# Designing an antibody Fv against a Mycobacteriales decarboxylase domain

The target is an oxo-4-hydroxy-4-carboxy-5-ureidoimidazoline decarboxylase domain-containing protein from Mycobacteriales, possibly a single domain of it: MVMHKGIGLERFNSLPRTRAIHALYSCCCSVTWAEKVADGRPYPDRAALLKAAEVELPALSEADRDRLFDSFVRQEFTERTTELLTRLTRERINRLLGPSDGYPEY

The starting Fv: VH: EVQLVQSGAEVKKPGASVKVSCKASGYTFTDSVFHWVRQAPGQGLEWIGGIDPDLGLTVYRRKFQGRVTMTADTSTSTVYMELSSLRSEDTAVYYCARYSIDSPTLVWGQGTLVTVSS VL: DVQVTQSPSSLSASVGDRVTITCRSSQSLSSEFLPDPLSWYLHKPGKAPQLLIYEASTRASGVPDRFSGSGSGTDFTLTISSLQPEDFATYYCMQNELMKWTFGQGTKVEIK

Computed backbone of the complex, before any changes:
Amino acid sequence: MVMHKGIGLERFNSLPRTRAIHALYSCCCSVTWAEKVADGRPYPDRAALLKAAEVELPALSEADRDRLFDSFVRQEFTERTTELLTRLTRERINRLLGPSDGYPEY
Amino acid sequence: EVQLVQSGAEVKKPGASVKVSCKASGYTFTDSVFHWVRQAPGQGLEWIGGIDPDLGLTVYRRKFQGRVTMTADTSTSTVYMELSSLRSEDTAVYYCARYSIDSPTLVWGQGTLVTVSS
Amino acid sequence: DVQVTQSPSSLSASVGDRVTITCRSSQSLSSEFLPDPLSWYLHKPGKAPQLLIYEASTRASGVPDRFSGSGSGTDFTLTISSLQPEDFATYYCMQNELMKWTFGQGTKVEIK
């Protein structure tokens, strides 16, 4: 069995473009968004990646936005705002990269 | 360092309501989701619901829909869980927990005993 | 909605035994790039739940190495390699999403 742990920023920056796009698609299922974020590599730190990811979210189509909300918690959201989408996407990016300081242990 | 301090034990009669508070001391209240979990005597852990205070978004377990209300007061860094129409089976220890989104951290409150008896 | 089901509901074991508890998810939790969002908790009455394992297999800090988690997708296992007297407790698996937590029904471990 292969354990899927966070790949870290350095490895993410070094992925072949197609693999980086697939990884980002897991966080936000929009090919256009994933391509734009992948093409901004290398990122100097996690904050830079998260910022780039956030900047590209407003350009999502209504269909992409609906698909993303349907994928996150398998539950209808009353509001489908860009701010909520950003929070859900950031959480997934943090899981993709894994903890540089680890998950909370309490 | 974030700590969660819950309000003290409560004794209520059937049909009343209880409102438990959970104050996040020492740091930011933002970018967090707070969860409420209870354990009745002899029972397992039971998730009640969660609240994102910045967005005012709540999700309640279906069993509690209609009887639970979760609210937040950002000026005091406090979340609340109110359970109405209390019954004896609502006797339990109620816990709050905070998950921080940007700095993944999970912290638990100390628990609040709610006793429902006539 | 995701459901998680534990087995067994209870067990009795002696100090030194290997104990295995399983958790099955109604939907696959697997992802090529994201870790499985499945945690294991220890709970004793009067105390807050104690995190043992997160992301299916990562041991929380300060948790003894006799505790290990394994599995992926729909089937997950908590193993206690050599049961100690202080391990008398109820154990829970939990699927966690940002806005929704789902606990298993629990497994009570009794020490003989």

The site spans helical stretches from Arg19 to Ser26 and from Glu83 to Leu96, the latter rich in arginine, plus a loop bearing Gln75 and Phe77. Initially the heavy chain (HC) gathers around target Arg87, while CDR-L1 of the light chain (LC) reaches both stretches.

Antibody residues are marked HC or LC and numbered sequentially along each chain; unmarked residues belong to the target. Every structure and outcome here comes from computation, not experiment. Each mutant is built from and compared with the incumbent, the best design so far.

## 1. HC D31N+Y99R+T105R

Q: HC Asp31 forms salt bridges with Arg87 and Arg90. In CDR-H3, HC Tyr99 grazes Glu91 and HC Thr105 has no lasting contact. What does a more positive heavy chain do?

A: The mutant is expected to be a stronger binder and becomes the incumbent. HC Asn31 only brushes the arginines, but HC Arg99 pairs with Glu91, and HC Arg105 hydrogen-bonds to the Glu105 backbone and rests against Tyr106. HC Arg98 and HC Ser100 also engage Glu105. Better charge matching may contribute, though no substitution can be credited alone.

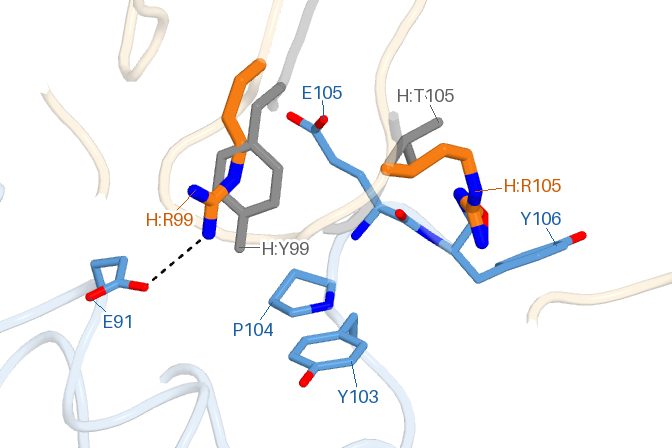
HC T105R+Y99R near Glu91, Glu105 and Tyr106, with old side chains gray, new ones orange and target residues blue. The close-ups each come from a single predicted structure, whose polar contacts are dashed; a bond that most other predictions lack is treated as absent in the text.

## 2. HC S32G+R105G

Q: HC Ser32 in CDR-H1 has no regular partner, while HC Arg105 holds Glu105 and Tyr106. How do glycines fare here?

A: This is a predicted loss. Neither glycine engages the target, and neighboring CDR-H3 contacts with Pro104 and Glu105 disappear. The arginine plausibly supports that patch, although added backbone flexibility could also matter.

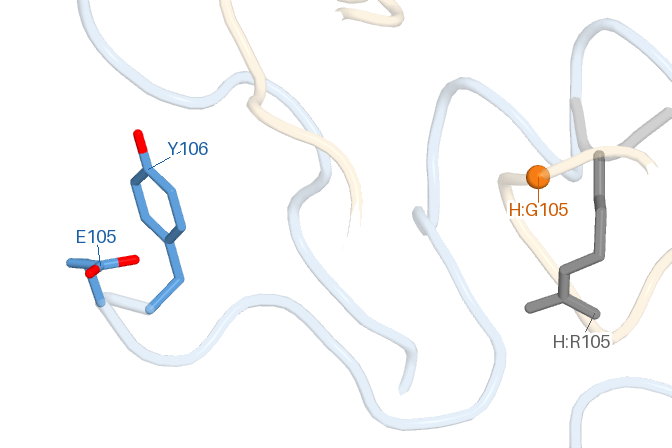
HC R105G beside Glu105 and Tyr106.

## 3. HC I101Q + LC E55F

Q: HC Ile101 in CDR-H3 lies against Arg87 and Arg90, and LC Glu55 in CDR-L2 hydrogen-bonds to Tyr103. What if the first turns polar and the second aromatic?

A: The pair is predicted to be deleterious. HC Gln101 hydrogen-bonds to Arg87 but leaves Arg90, while LC Phe55 leans on Arg95 and Tyr103. The pose shifts, and the new contacts apparently fail to repay those surrendered.

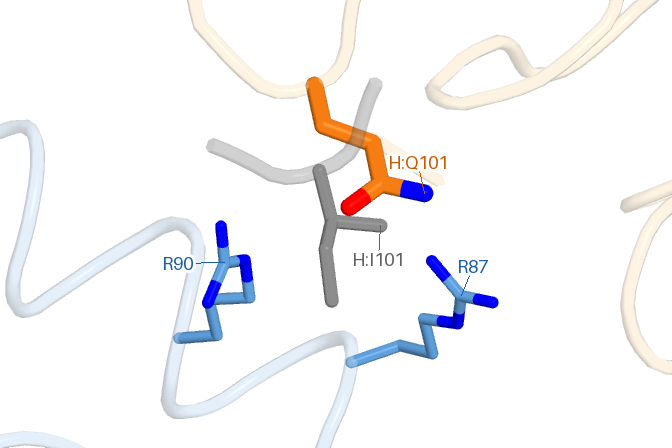
HC I101Q with Arg87 and Arg90.

## 4. HC T30F + LC L34Q

Q: HC Thr30 in CDR-H1 makes no consistent contact. LC Leu34 in CDR-L1 nestles among Ser26, Arg92, Arg95 and Leu96. How do phenylalanine and glutamine compare?

A: A large predicted loss follows. The complex cannot be modelled reliably, so new contacts are unknown. One possibility is that a polar amide is costly to bury where leucine sits.

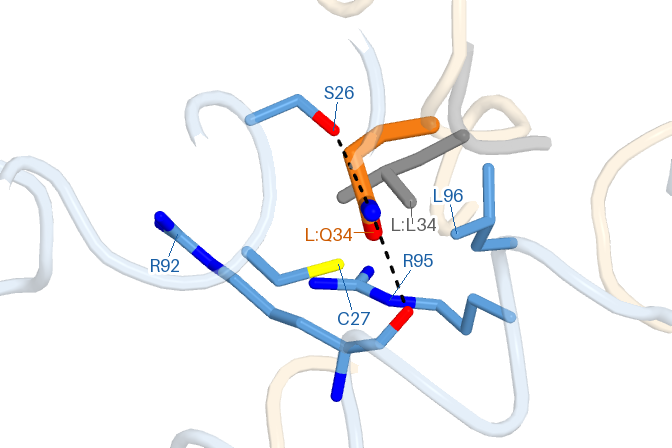
LC L34Q among Ser26, Arg92, Arg95 and Leu96.

## 5. HC I101L + LC L34R+E97K

Q: HC Ile101 touches Arg87 and Arg90, LC Leu34 sits between the helices, and LC Glu97 in CDR-L3 skims Gln75. What comes of an isomer swap and added positive charge?

A: The mutant is expected to be a much weaker binder, and no dependable pose emerges. Repulsion near Arg92 and Arg95 is a reasonable suspect, but the substitutions cannot be separated.

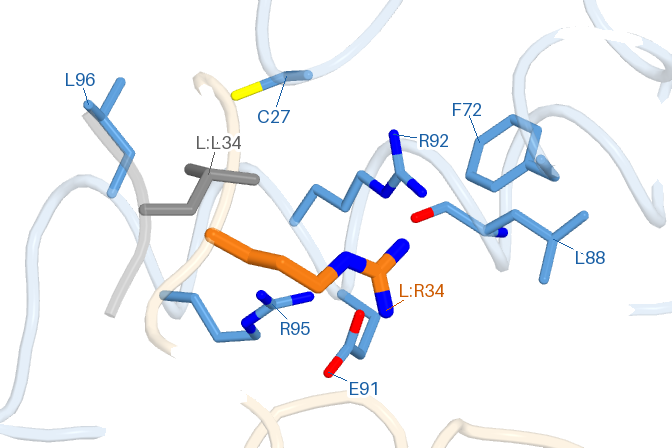
LC L34R, overlaid on the incumbent's pose, near Glu91, Arg92, Arg95 and Leu96.

## 6. HC S100P+S103R

Q: In CDR-H3, HC Ser100 hydrogen-bonds to Glu105 and HC Ser103 touches Tyr103. What happens with proline and arginine in their places?

A: The prediction is a loss. HC Arg103 reaches both Tyr103 and Pro104, but HC Pro100 lacks the hydroxyl and backbone NH that could bond to Glu105. HC Ile101 and HC Asp102 also release Arg90, suggesting a disturbed loop.

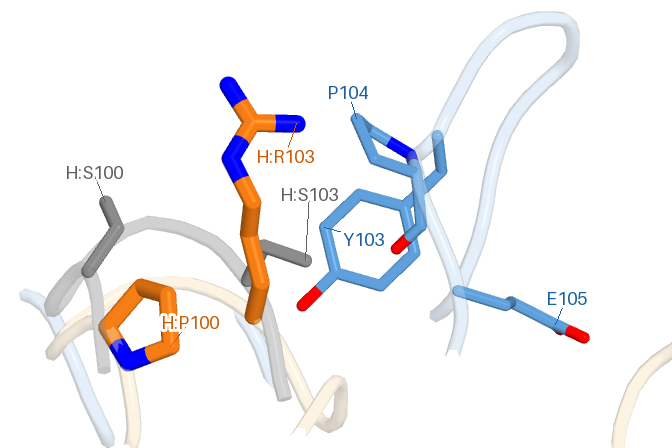
HC S103R+S100P alongside Tyr103, Pro104 and Glu105.

## 7. LC S28Y+F33Y+K100E

Q: In CDR-L1, LC Ser28 has no stable partner and LC Phe33 covers Arg19, His22, Ala23 and Leu96. LC Lys100 in CDR-L3 meets Gln75. What do tyrosines and a charge reversal bring?

A: They are predicted to be neutral, so the incumbent stays. LC Tyr33 hydrogen-bonds to Arg19 and keeps His22 and Ala23, LC Glu100 still meets Gln75, and LC Tyr28 remains unengaged. Retaining the aromatic ring probably preserves most of the fit.

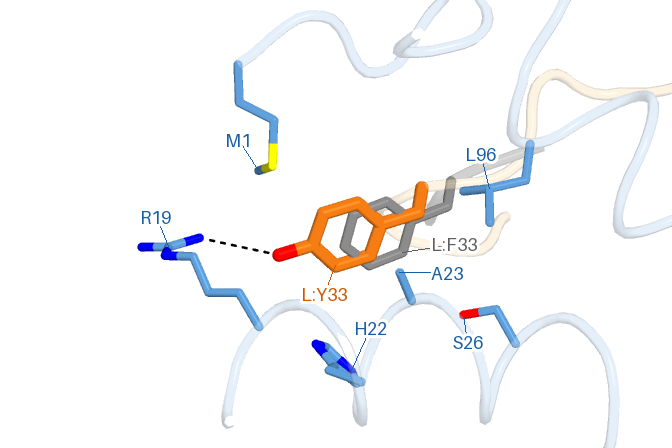
LC F33Y facing Arg19, His22, Ala23 and Leu96.

## 8. HC P104G + LC L34R

Q: HC Pro104 in CDR-H3 rests on Tyr103, and LC Leu34 lies against Ser26, Arg92, Arg95 and Leu96. Where do glycine and arginine lead?

A: They are predicted to be strongly deleterious, leaving the Fv's placement uncertain. Sharing LC L34R with mutant 5 casts suspicion on that arginine, though glycine may also loosen CDR-H3.

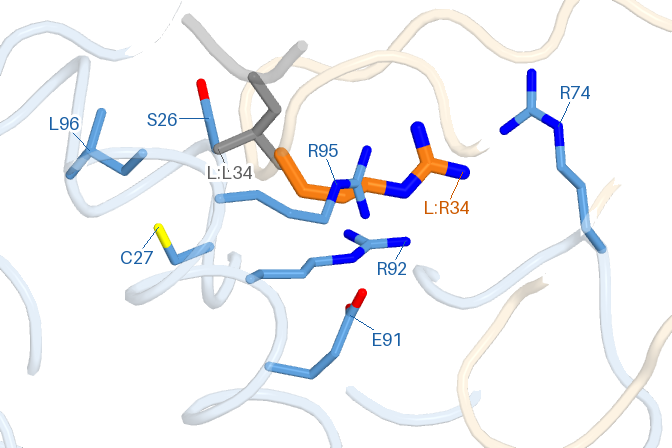
LC L34R, superimposed on the incumbent's pose, with Ser26, Arg92, Arg95 and Leu96.

## 9. HC D52T + LC R59N

Q: HC Asp52 in CDR-H2 forms a salt bridge with Arg87, while LC Arg59 in CDR-L2 has no persistent contact. What follows when both lose their charge?

A: Predicted binding is essentially unchanged, and the incumbent remains. HC Thr52 only grazes Leu84 and Arg87. The Fv shifts, giving up bonds to Glu105 while CDR-H2 finds Arg80 and Phe72, which may compensate.

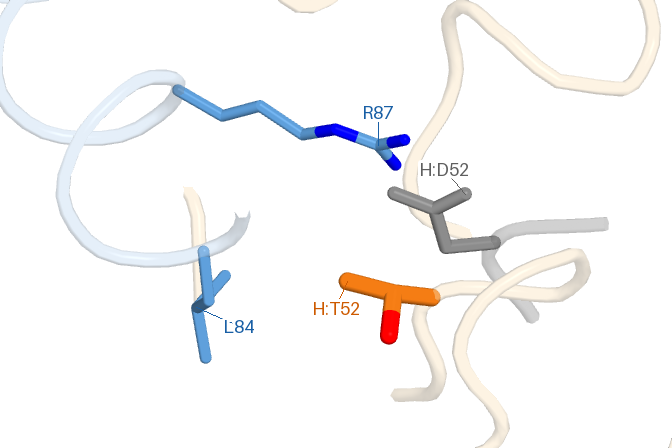
HC D52T near Leu84 and Arg87.

## 10. HC S32R+S100P + LC Y54F

Q: HC Ser32 is unengaged, HC Ser100 bonds to Glu105, and framework LC Tyr54 contacts Pro99 and Tyr103. How does this combination fare?

A: A much weaker binder is expected. With no trustworthy pose, contacts cannot explain why. HC S100P also appears in mutant 6, so proline may suit this loop poorly, but either companion could deepen the loss.

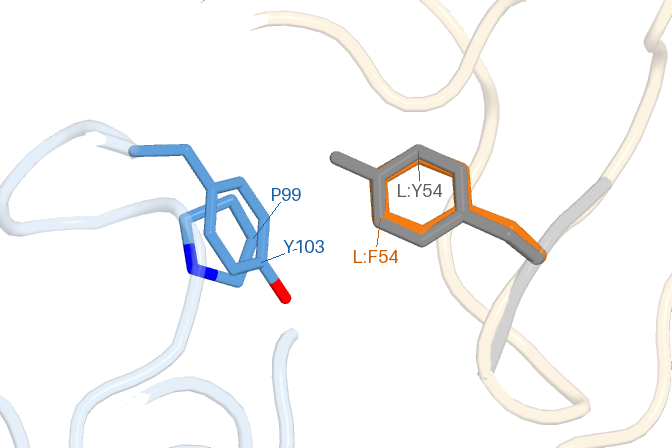
LC Y54F, placed on the incumbent's pose, beside Pro99 and Tyr103.

## 11. HC G56N + LC L98N

Q: HC Gly56 in CDR-H2 has no lasting contact, and LC Leu98 in CDR-L3 leans on Arg87. What does asparagine do at both positions?

A: The result is a large predicted gain, making this mutant the incumbent. In a shifted pose, LC Asn98 hydrogen-bonds to Arg92 and the Val73 backbone while fitting against Val73 and Leu88. HC Arg105 now pairs with Asp101 and LC Glu97 with Arg92, although HC Asp54 loses Arg87. Since HC Asn56 finds no steady partner, the light-chain amide, able to donate and accept hydrogen bonds, seems the likelier contributor, but it is not tested alone.

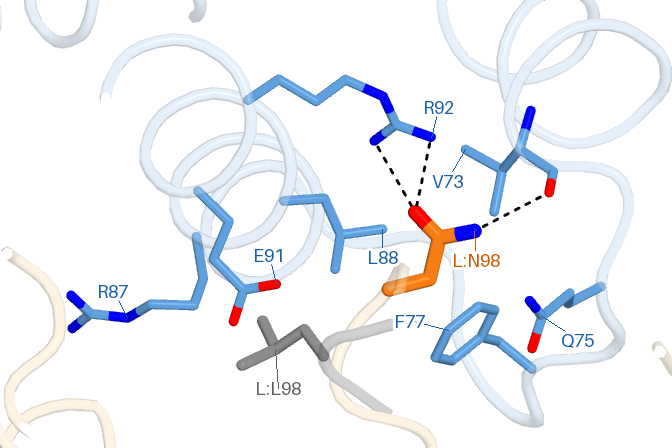
LC L98N amid Val73, Arg87, Leu88 and Arg92.

## 12. HC L106A + LC P37T

Q: HC Leu106 in CDR-H3 makes no regular target contact, while LC Pro37 in CDR-L1 touches Arg95. What is the effect of alanine and threonine?

A: The mutant is expected to be a weaker binder. LC Thr37 still meets Arg95, but LC Pro35 loses His4, and LC Thr58 trades Tyr103 for His4. The original residues may help by shaping their loops.

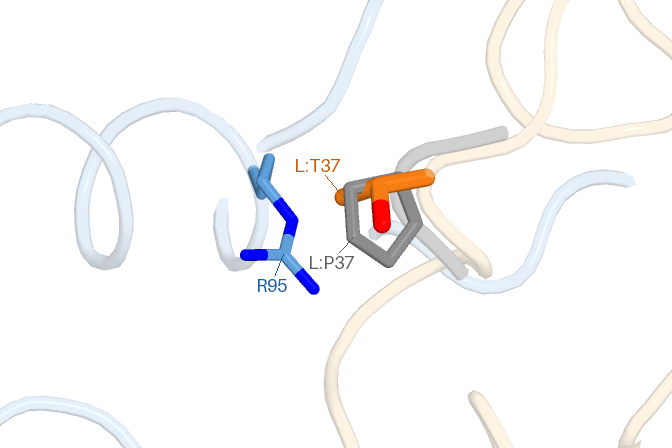
LC P37T next to Arg95.

## 13. LC L34M+S61Y

Q: LC Leu34 occupies its niche between the helices, and LC Ser61 in CDR-L2 brushes Pro104. How do methionine and tyrosine compare?

A: Together they are predicted to be strongly deleterious. LC Met34 keeps all of leucine's partners and LC Tyr61 reaches Tyr106, yet HC Arg105 loses Asp101 and LC Pro35 loses His4. These changes do not clearly explain so large a drop; leucine's branched shape may matter.

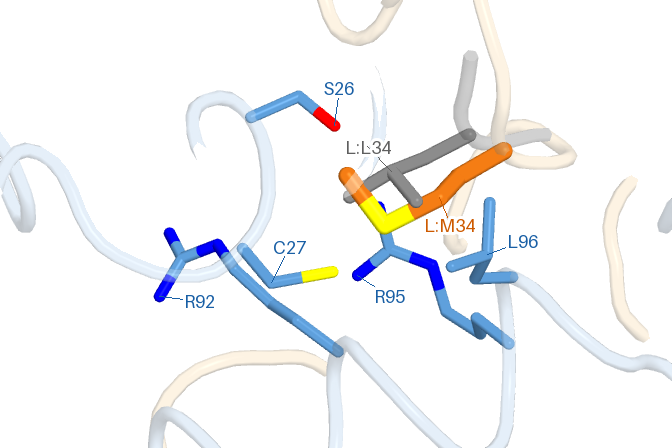
LC L34M with Ser26, Arg92, Arg95 and Leu96.

## 14. HC I101L + LC P37S+N98L

Q: HC Ile101 lies along Arg87 and Arg90, its backbone bonding to Asn94. LC Pro37 touches Arg95, and LC Asn98 engages Val73, Leu88 and Arg92. What do leucines and a serine bring?

A: They bring a large predicted loss. HC Leu101 lacks the Asn94 bond, LC Ser37 scarcely reaches Arg95, and LC Leu98 returns to Arg87 as the pose moves. This partly undoes mutant 11, supporting a role for LC Asn98 without isolating it.

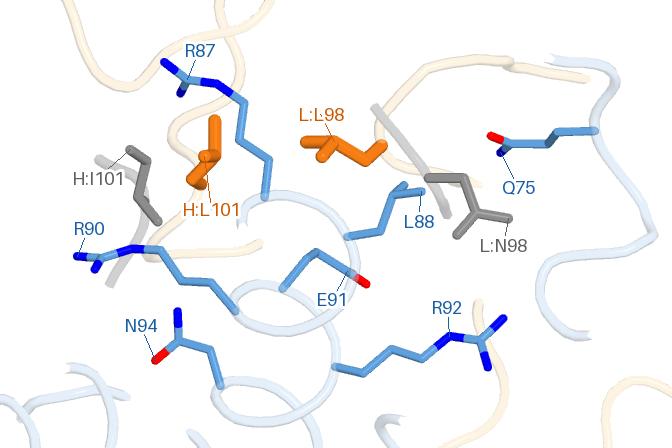
LC N98L + HC I101L near Arg87, Leu88, Arg90, Arg92 and Asn94.

## 15. HC R105T + LC E97D

Q: HC Arg105 pairs with Asp101. LC Glu97 lies against Arg92 and forms salt bridges with it and Arg95. What if both side chains shorten?

A: The substitutions are predicted to be deleterious. LC Asp97 keeps its salt bridges but loses the packing, and HC Thr105 lets go of Asp101. As in mutant 2, removing the arginine may be costly, though the shorter acid could share the blame.

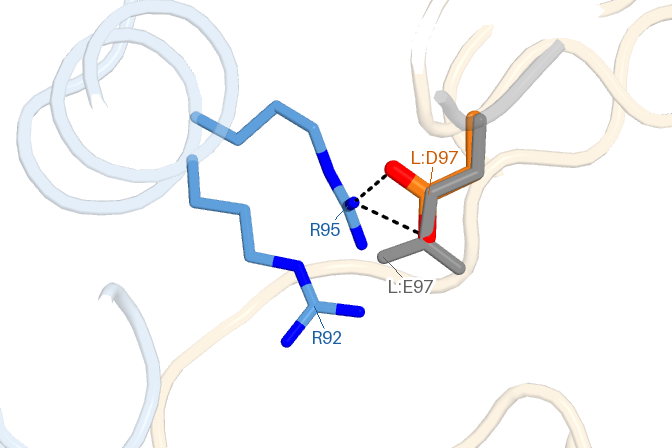
LC E97D beside Arg92 and Arg95.

## 16. HC D52F + LC L34P

Q: HC Asp52 pairs with Arg87, and LC Leu34 contacts Ser26, Arg92, Arg95 and Leu96. How do phenylalanine and proline fare?

A: The predicted loss is large, with no credible model of the complex. Because mutant 9 tolerates losing HC Asp52, distortion of CDR-L1 by proline is plausible, although phenylalanine's bulk could also interfere.

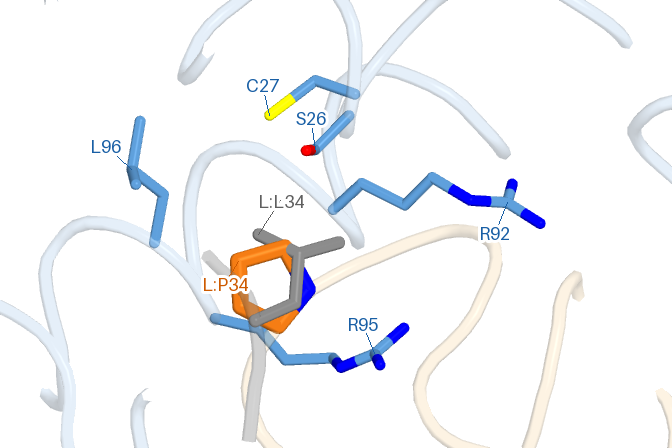
LC L34P, mapped onto the incumbent's pose, among Ser26, Arg92, Arg95 and Leu96.

## What this target wants

The best design is mutant 11, carrying HC D31N+G56N+Y99R+T105R + LC L98N. It is expected to be a much stronger binder than the start, and its interface is modelled with moderate confidence.

Its sequence: VH: EVQLVQSGAEVKKPGASVKVSCKASGYTFTNSVFHWVRQAPGQGLEWIGGIDPDLNLTVYRRKFQGRVTMTADTSTSTVYMELSSLRSEDTAVYYCARRSIDSPRLVWGQGTLVTVSS VL: DVQVTQSPSSLSASVGDRVTITCRSSQSLSSEFLPDPLSWYLHKPGKAPQLLIYEASTRASGVPDRFSGSGSGTDFTLTISSLQPEDFATYYCMQNENMKWTFGQGTKVEIK

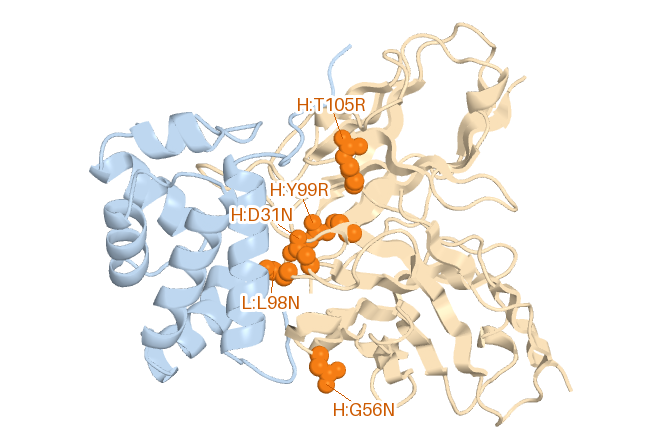
The final complex, with the target pale blue, the binder pale orange and side chains that differ from the start as orange spheres.

The predictions favor hydrophobic CDR-L1 residues against the helices: an aromatic ring at LC 33 over His22 and Ala23, and leucine at LC 34 beside Ser26 and Leu96. Every mutant replacing that leucine is a large predicted loss, though each carries other substitutions.

Nearby, they favor polar partners: LC Asn98 for Arg92 and the Val73 backbone, LC Glu97 for Arg92 and Arg95, and HC Arg105 for the acidic tail around Asp101. HC Ile101 supplies nonpolar packing along Arg87 and Arg90, whereas the HC Asp52 salt bridge appears replaceable.

The predictions disfavor combinations that put positive charge at LC 34, introduce proline at HC 100, or remove LC Pro37 or HC Pro104. Because substitutions always come in groups here, each single-position preference remains an inference.